A binder at this site has to suit several kinds of chemistry at once: acidic and polar side chains on a helix, greasy phenylalanine and methionine surfaces beside them, and a nearby loop and strand with backbone groups open to hydrogen bonding. The target is a thioredoxin-like protein, or possibly one domain of it, from a caecilian (Gymnophiona), and the binder is a nanobody. Nothing here was measured: all structures and binding effects are model predictions.

Target: MVVREITSEEMFHQVLMMSYGTPVIAIFKASWCGACNSIIPYFHDLSNQFNGFLFLEIDVNKVQVLFDSFGIGLYPTFILFKGGYKRSEFNGADPSRLQAEIENLNNY

Starting nanobody: QVQLQESGGGLVQPGGSLRLSCAASGTTVSSVFMGWYRQAPGKERELVASITSSGRAYYAESVEGRFTISRDNVKNTLYLQMNSLKPEDTAMYYCRDISKESWGQGTQVTVSS

Predicted structure:
């Protein structure tokens, strides 16, 4: 499994609880978001490269409650987790920043 | 603005029980993504229990069946009932909104014979 679609708040809780020391990166996106659509193929490519990470897709039209909980107002927004809590957050479709953030958390 | 105050920790023998409390101000515990975390000496902090906005609870495998997360929306307080405590449960325990970056002081739980 390279990229996992989160379909409920409950599923997200389960993923974080089950991940323990496995690093997680989630893209908070919308289907109408051009920047989201432009970086998603690269996000999938990274999921094949960093197979020790859990890569999650979270769509505002499917799981609005998570966007409210994390205060997401810009798309795309990426949040990285380890140990079940947020380690970093950034927004924008910047492939080099996305890779750098993943590499940083992967080493830690 | 959000303030979370943990309490209820202490020294207890193996097999004992404790109930942790987390009093919240500046937010409502039912409208945010709440969890209990712990950090043992020399280890990273880990999520041990979480509760969704609808009140559904999830637990780490190591505590499943022994710990119960709950909340009292009238008192705006989160709880962690810890039963059948083991020495490996020894840690500093924190409550927090899962989406936030800062940690409070926590409450120490020590399980020792």
């Amino acid at each position: 499994m390279v990229v996992r679609e989160i379909t409920s708040e409950e599923m997200f809780h389960q993923v974080l609880m089950m991940s323990y020391g496995t690093p997680v990166i989630a893209i908070f996106k919308a289907s109408w978001c051009g920047a989201c659509n432009s970086i998603i193929p690269y996000f999938h490519d990274l999921s094949n490269q960093f197979n020790g990470f859990l890569f999650l897709e979270i769509d505002v039209n499917k799981v609005q409650v998570l966007f409210d909980s994390f205060g997401i107002g810009l798309y795309p927004t990426f949040i990285l987790f380890k140990g079940g809590y947020k380690r970093s957050e950034f927004n924008g479709a910047d492939p080099s920043r996305l890779q750098a953030e993943i590499e940083n958390l992967n080493n830690y | 603005q959000v303030q979370l105050q943990e309490s209820g920790g202490g020294l207890v023998q193996p097999g004992g029980s404790l109930r942790l409390s987390c009093a919240a101000s500046g937010t409502t515990v039912s409208s945010v993504f709440m969890g209990w975390y712990r950090q043992a000496p020399g280890k990273e902090r880990e999520l041990v229990a979480s509760i969704t906005s609808s009140g559904r609870a999830y637990y780490a495998e190591s505590v499943e069946g022994r710990f119960t997360i709950s909340r009292d929306n009238v008192k705006n307080t989160l709880y962690l009932q810890m039963n059948s405590l083991k020495p490996e449960d020894t840690a500093m325990y924190y409550c927090r909104d899962i989406s936030k970056e800062s940690w409070g002081q926590g409450t120490q739980v020590t399980v020792s014979s």

Numbering is sequential along each chain and follows no antibody scheme. At the start, the binder's CDR2 loop lies along the target helix carrying Glu9, Glu10, His13 and Gln14. Phe33 of CDR1 rests against the target's Phe12, His13 and Phe70, while CDR3 reaches Ser69, Phe70 and Lys86. The binder's framework covers target Met17 and the stretch from Gly83 to Arg87.

## Variant 1: positions 58 and 99

Tyr58→Leu in CDR2 and Ser99→Thr in CDR3 have a negative predicted effect relative to the starting design. Tyr58 lies against the target's Glu10, His13 and Gln14, while Ser99 touches Phe70 and hydrogen-bonds with Ser69 and Lys86. The variant cannot be placed reliably, so its contacts are unknown and neither replacement can be singled out.

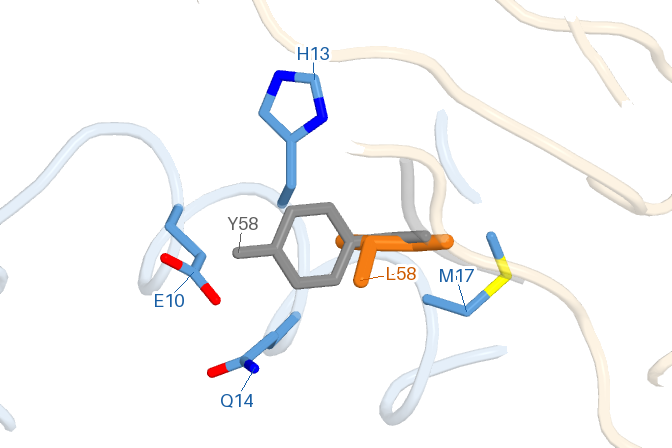
Tyr58→Leu beside target Glu10, His13, Gln14 and Met17, with the old side chain gray, the new one orange and target residues blue. Here and below, any dashes link polar atoms that lie close in one sampled model; a bond that most other predictions lack is treated as absent in the text.

## Variant 2: positions 51 and 59

For Ile51→Gln with Tyr59→Trp, both in CDR2, the predicted effect is negative. The original residues only graze the target's His13 and Met17, respectively, yet the variant has no dependable binding pose. These positions may support the loop's shape.

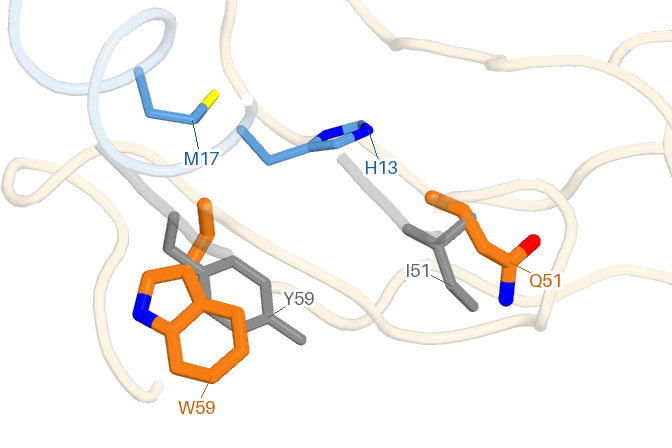
Ile51→Gln and Tyr59→Trp near target His13 and Met17.

## Variant 3: positions 98 and 99

Ile98→Ser and Ser99→His in CDR3 give a negative predicted effect. Both original residues lean on target Phe70, and the model finds no convincing arrangement without them. A polar serine may suit that ring poorly, or histidine may crowd the neighboring backbone hydrogen bonds.

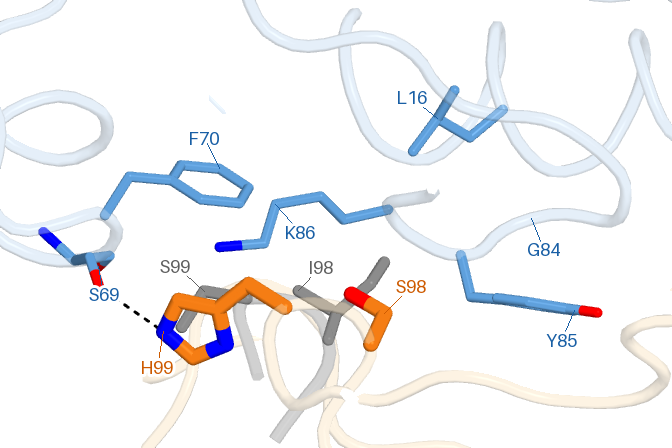
Ile98→Ser and Ser99→His among target Ser69, Phe70, Tyr85 and Lys86.

## Variant 4: positions 50 and 51

Ser50→Thr with Ile51→Asn in CDR2 is about neutral in its predicted effect. Threonine keeps a hydroxyl and the hydrogen bond to target His13, which Asn51 brushes just as isoleucine does. Binder Leu47 gains contact with target Leu16, but the starting design remains the best so far.

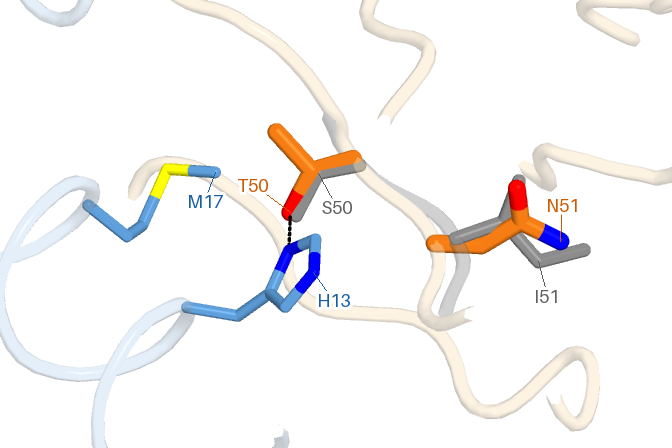
Ser50→Thr and Ile51→Asn near target His13 and Met17.

## Variant 5: positions 58 and 98

The predicted effect of Tyr58→Val and Ile98→Ala is strongly positive. Valine keeps the tyrosine's contacts with target His13 and Gln14 and exchanges Glu10 for Met17, a natural partner for a hydrophobic side chain. Binder Arg56 now forms a salt bridge with Glu10. At position 98, isoleucine's packing on target Phe70 gives way to a backbone-to-backbone hydrogen bond with Lys86.

Smaller side chains may let both loops settle closer, though their contributions cannot be separated. Both are carried forward in the new best design so far.

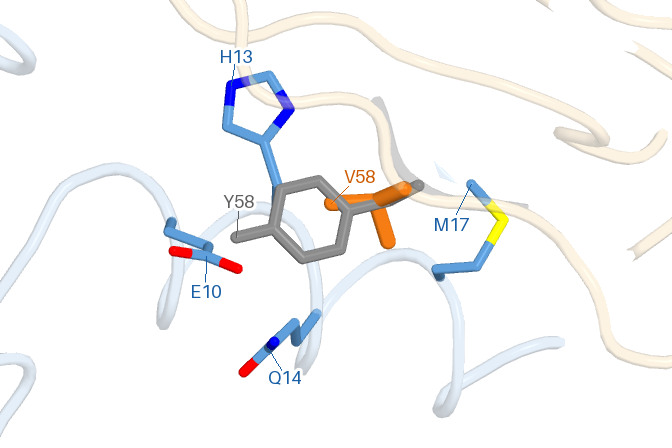
Tyr58→Val beside target Glu10, His13, Gln14 and Met17.

## Variant 6: positions 53 and 59

Ser53→Gly and Tyr59→Leu in CDR2 have a large negative predicted effect. Ser53 holds target Glu9 through both its backbone and its hydroxyl, whereas Tyr59 hardly meets Met17. No trustworthy pose emerges. Glycine removes the hydroxyl and may loosen the loop, but the leucine could also contribute.

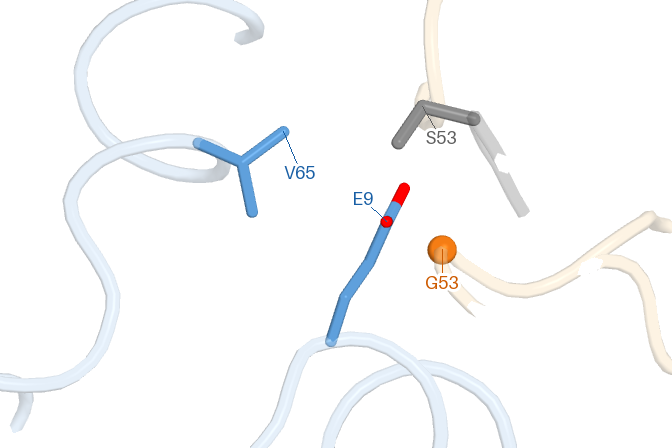
Ser53→Gly near target Glu9 and Val65, with the variant overlaid on the earlier design's pose.

## Variant 7: position 50

Ser50→Arg alone has a strongly negative predicted effect. Serine hydrogen-bonds to target His13, and with arginine the complex cannot be modelled with confidence. A long, charged side chain probably has no room where the small hydroxyl fits.

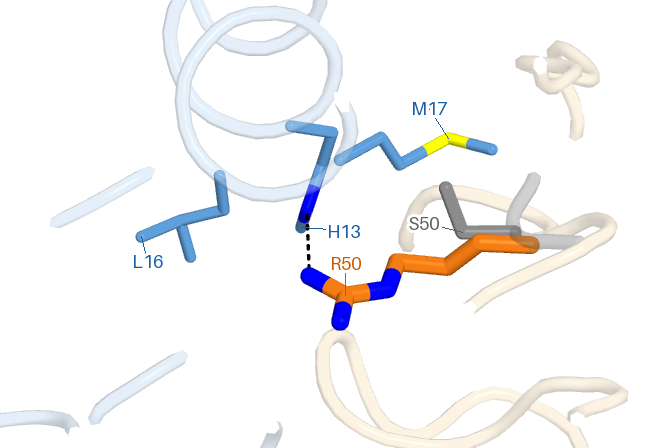
Ser50→Arg beside target His13, Leu16 and Met17.

## Variant 8: position 53

With Ser53→Arg, the predicted effect is negative. Arginine keeps the backbone hydrogen bond to target Glu9, lies against Glu9 and Val65, and makes a salt bridge with Asp68. Binder Leu47 also reaches target Leu16. However, the side-chain hydrogen bond to Glu9 is gone, which suggests that it is worth more than the added contacts.

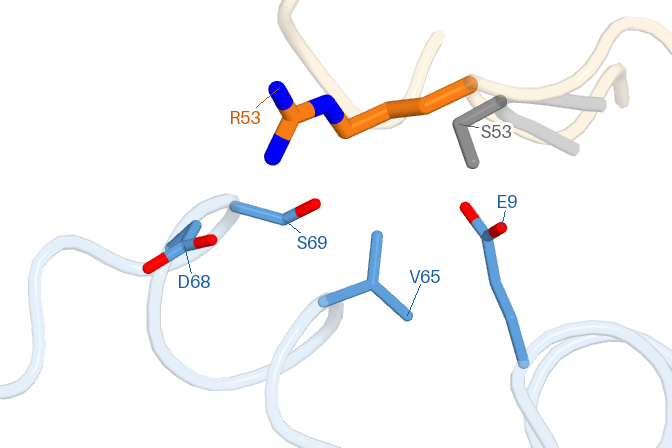
Ser53→Arg among target Glu9, Val65, Asp68 and Ser69.

## Variant 9: positions 31 and 59

Ser31→Ile in CDR1 and Tyr59→Arg in CDR2 produce a large negative predicted effect. Position 31 loses its faint contact with target Ser69, while Arg59 skims Met17 as tyrosine does. The binder's Val32 and Glu101 gain packing on target Ser69 and Lys86, respectively. These modest shifts do not explain so large a drop.

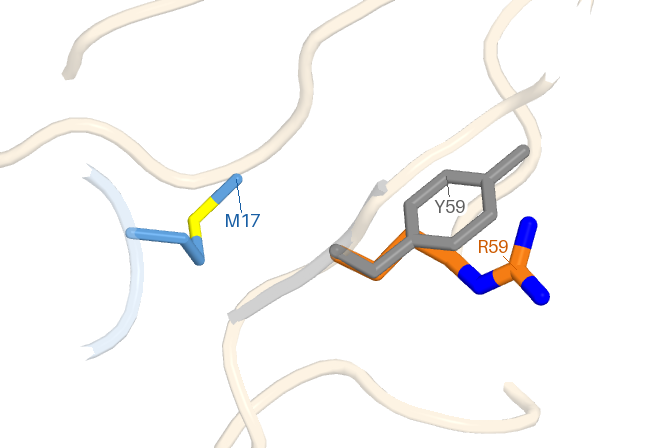
Tyr59→Arg near target Met17.

## Variant 10: position 31

The predicted effect of Ser31→Asn is strongly negative. Like serine, asparagine only grazes target Ser69, and elsewhere binder Leu47 loses its packing on target Gly84. That distant loss hints at a shift of the whole binder, but the local contacts offer no explanation.

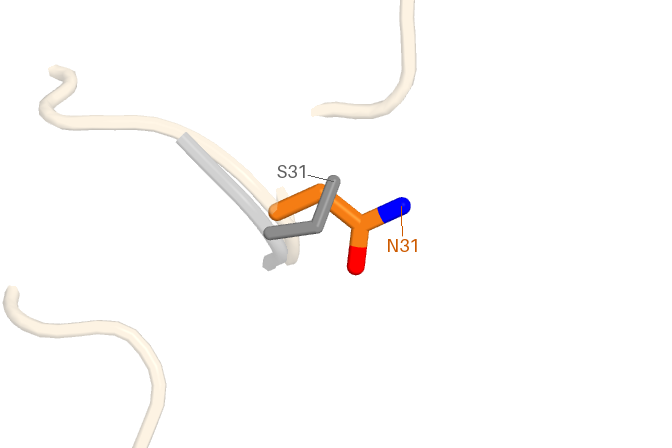
Ser31→Asn, with no target residue close enough to be drawn.

## Variant 11: positions 31 and 56

Ser31→Tyr together with Arg56→Lys in CDR2 has a negative predicted effect. Tyrosine makes only glancing contact with target Glu9 and Ser69, and lysine keeps the salt bridge to Glu10 while lying against it. With the charge pair preserved, the contacts leave the cause unclear.

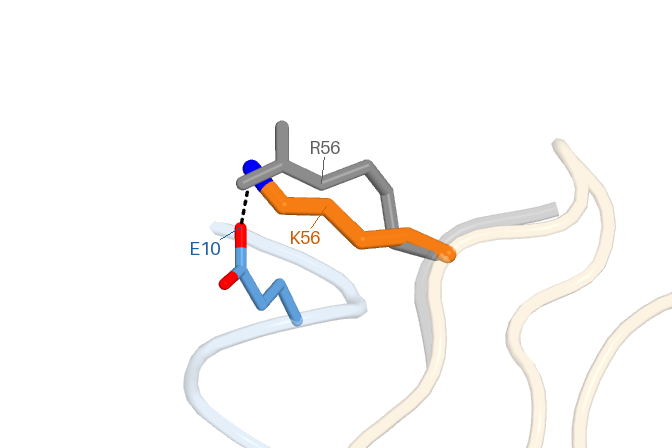
Arg56→Lys beside target Glu10.

## Variant 12: positions 50 and 56

For Ser50→Leu and Arg56→Tyr, the predicted effect is large and negative. The pair removes both the hydroxyl that bonds to target His13 and the positive charge facing Glu10, and no reliable pose remains. Either loss, or leucine's bulk, could be responsible.

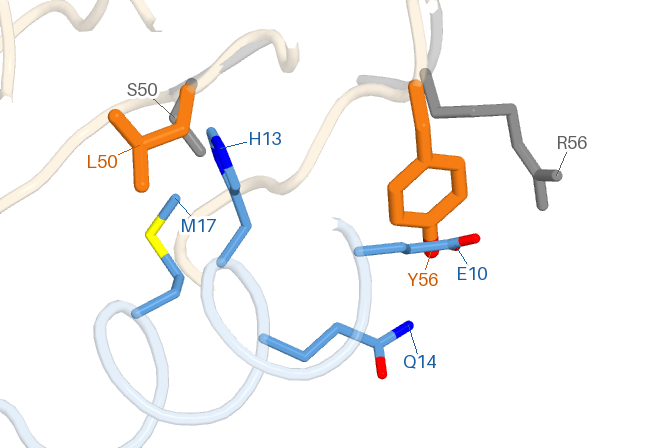
Ser50→Leu and Arg56→Tyr near target Glu10, His13, Gln14 and Met17, overlaid on the earlier design's pose.

## Variant 13: positions 52 and 56

Thr52→Ile and Arg56→Gly in CDR2 yield a negative predicted effect. Isoleucine covers the same target residues as threonine, Glu9, Glu10 and His13, but glycine makes no lasting contact. Binder Glu101 gains packing on target Lys86. The lost Glu10 salt bridge is a plausible cause, as is setting a nonpolar side chain against acidic ones.

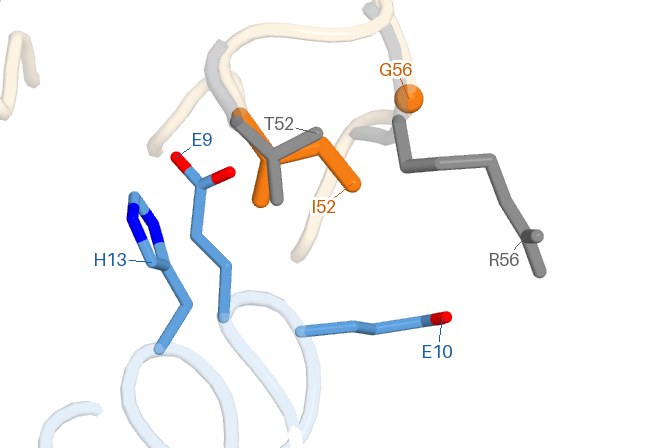
Thr52→Ile and Arg56→Gly beside target Glu9, Glu10 and His13.

## Variant 14: positions 31 and 59

Ser31→Leu with Tyr59→Ala is negative in its predicted effect. Old and new residues alike sit at the fringe, near target Ser69 and Met17, respectively. Binder Leu47 even gains a backbone hydrogen bond with target Gly83, so the contacts do not account for the decline.

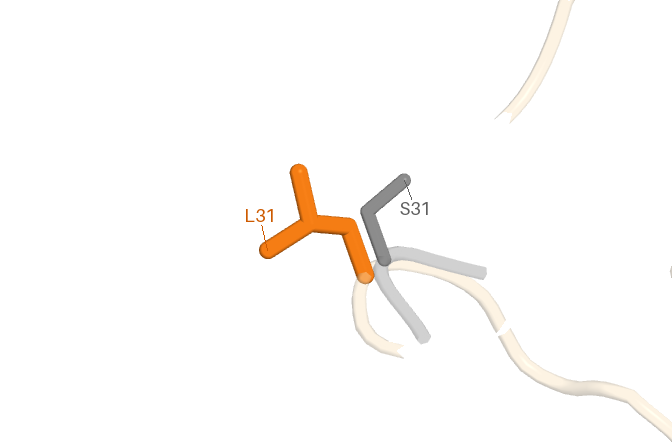
Ser31→Leu, with no target residue near enough to be shown.

## Variant 15: positions 33 and 50

Phe33→Met in CDR1 and Ser50→Lys in CDR2 have a strongly negative predicted effect. Phe33 nestles among the target's Phe12, His13, Leu16 and Phe70, and Ser50 bonds to the same histidine. The variant's placement is uncertain. Methionine may fill the aromatic patch less well, but lysine could be enough by itself, given the result with arginine at position 50.

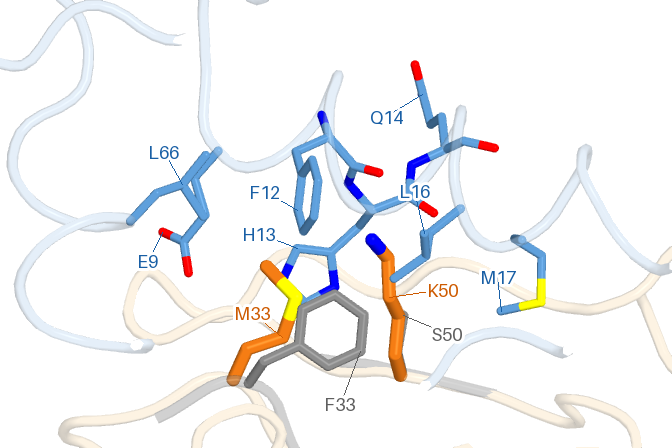
Phe33→Met and Ser50→Lys near target Phe12, His13, Leu16 and Met17, overlaid on the earlier design's pose.

## Variant 16: positions 31 and 53

With Ser31→Thr and Ser53→Thr, the predicted effect is positive. Position 31 goes from a slight touch on target Ser69 to a hydrogen bond made through its own backbone. Thr53 keeps serine's hydrogen bonds to target Glu9 and adds packing on Glu9 and Val65.

Threonine retains the hydroxyl and adds a methyl group, which may improve the fit without sacrificing polar contacts. Neither replacement is tested alone, and both enter the best design so far.

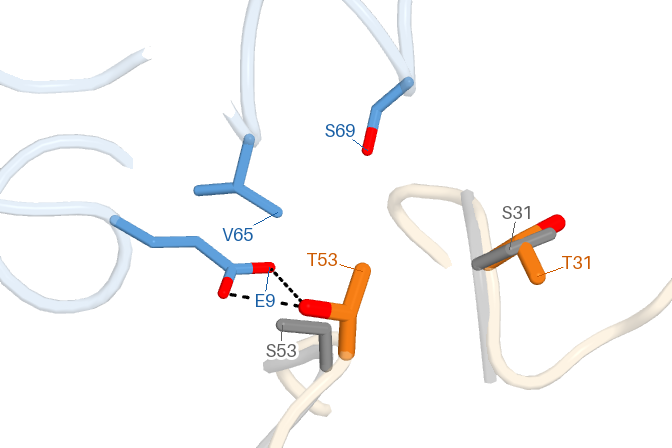
Ser31→Thr and Ser53→Thr beside target Glu9, Val65 and Ser69.

## Variant 17: positions 51 and 101

Ile51→Leu in CDR2 and Glu101→Asp in CDR3 bring a large negative predicted effect. Ile51 is only just in contact with target His13, while Glu101 rests on Lys86. Although both replacements are chemically conservative, the model cannot settle on a pose.

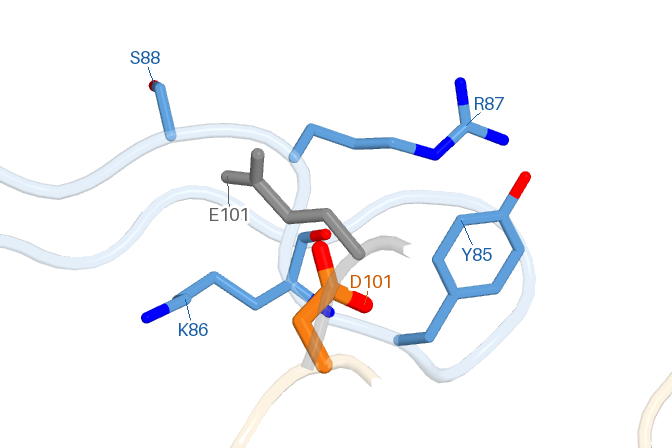
Glu101→Asp near target Tyr85, Lys86, Arg87 and Ser88, overlaid on the earlier design's pose.

## Variant 18: position 101

On its own, Glu101→Asp has a strongly negative predicted effect. Again there is no dependable pose, so this replacement suffices to explain the previous result. Aspartate keeps the charge but is one methylene shorter, suggesting that reach toward target Lys86, or an influence on CDR3's shape, matters here.

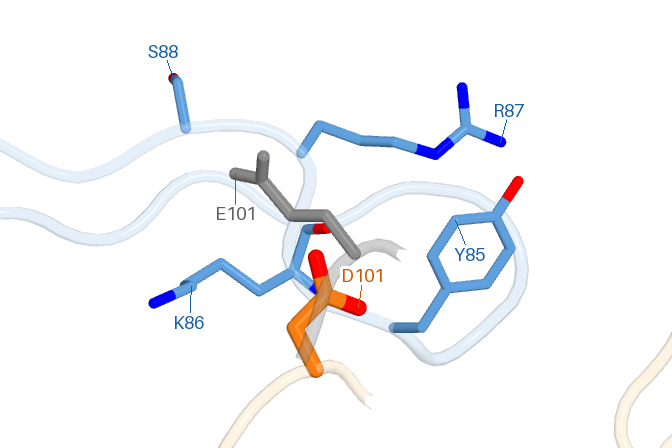
Glu101→Asp alone beside target Tyr85, Lys86 and Arg87, overlaid on the earlier design's pose.

## Variant 19: position 96

The predicted effect of Arg96→His, at the base of CDR3, is positive. Arginine packs against target Tyr85, which histidine only brushes, and binder Leu47 gains a backbone hydrogen bond with target Gly83. A shorter, mostly uncharged side chain may sit more easily near the target's Lys86 and Arg87. The replacement is kept.

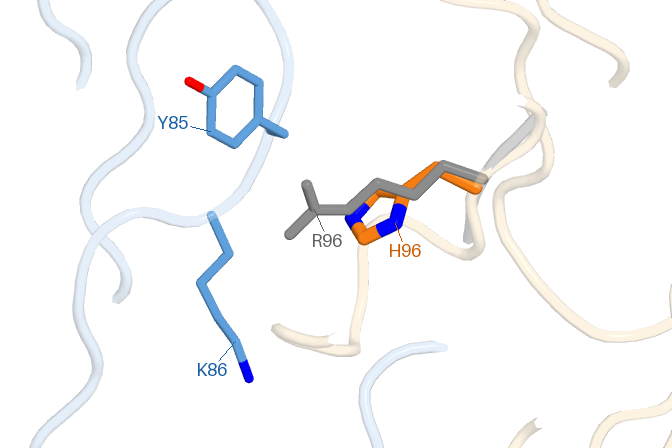
Arg96→His beside target Tyr85 and Lys86.

## What the predictions favor

Variant 19 is the best design overall, combining Ser31→Thr, Ser53→Thr, Tyr58→Val, Arg96→His and Ile98→Ala. Its interface is modelled with confidence, and its predicted improvement over the start is large.

Final nanobody: QVQLQESGGGLVQPGGSLRLSCAASGTTVSTVFMGWYRQAPGKERELVASITTSGRAVYAESVEGRFTISRDNVKNTLYLQMNSLKPEDTAMYYCHDASKESWGQGTQVTVSS

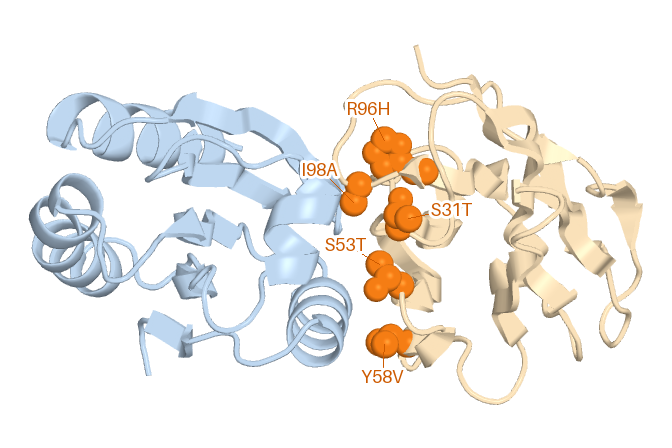
The final complex, with the target pale blue, the binder pale orange and side chains that differ from the start as orange spheres.

Along the target helix, the predictions favor small hydroxyl side chains: serine or threonine at binder position 50 for His13, and threonine at 53 for Glu9. The favored design keeps Thr52 against this helix, pairs Arg56 with Glu10, and sets compact Val58 against His13, Gln14 and Met17.

The target's aromatic patch takes the ring of binder Phe33, with small Ala98 and Ser99 against Phe70 and Thr31 bonding to nearby Ser69. Toward the target strand, histidine is preferred to arginine at binder position 96, and glutamate to aspartate at 101. Framework Tyr37, Arg45, Leu47, Ala60 and Trp103 cover target Met17 and Gly83 to Tyr85, though none of these binder positions is varied.

The predictions argue against long or bulky residues at 50, arginine at 53, asparagine at 31 and aspartate at 101. Large side chains at 31, loss of Arg56 and any replacement of Tyr59 also warrant caution, although that evidence comes only from paired replacements.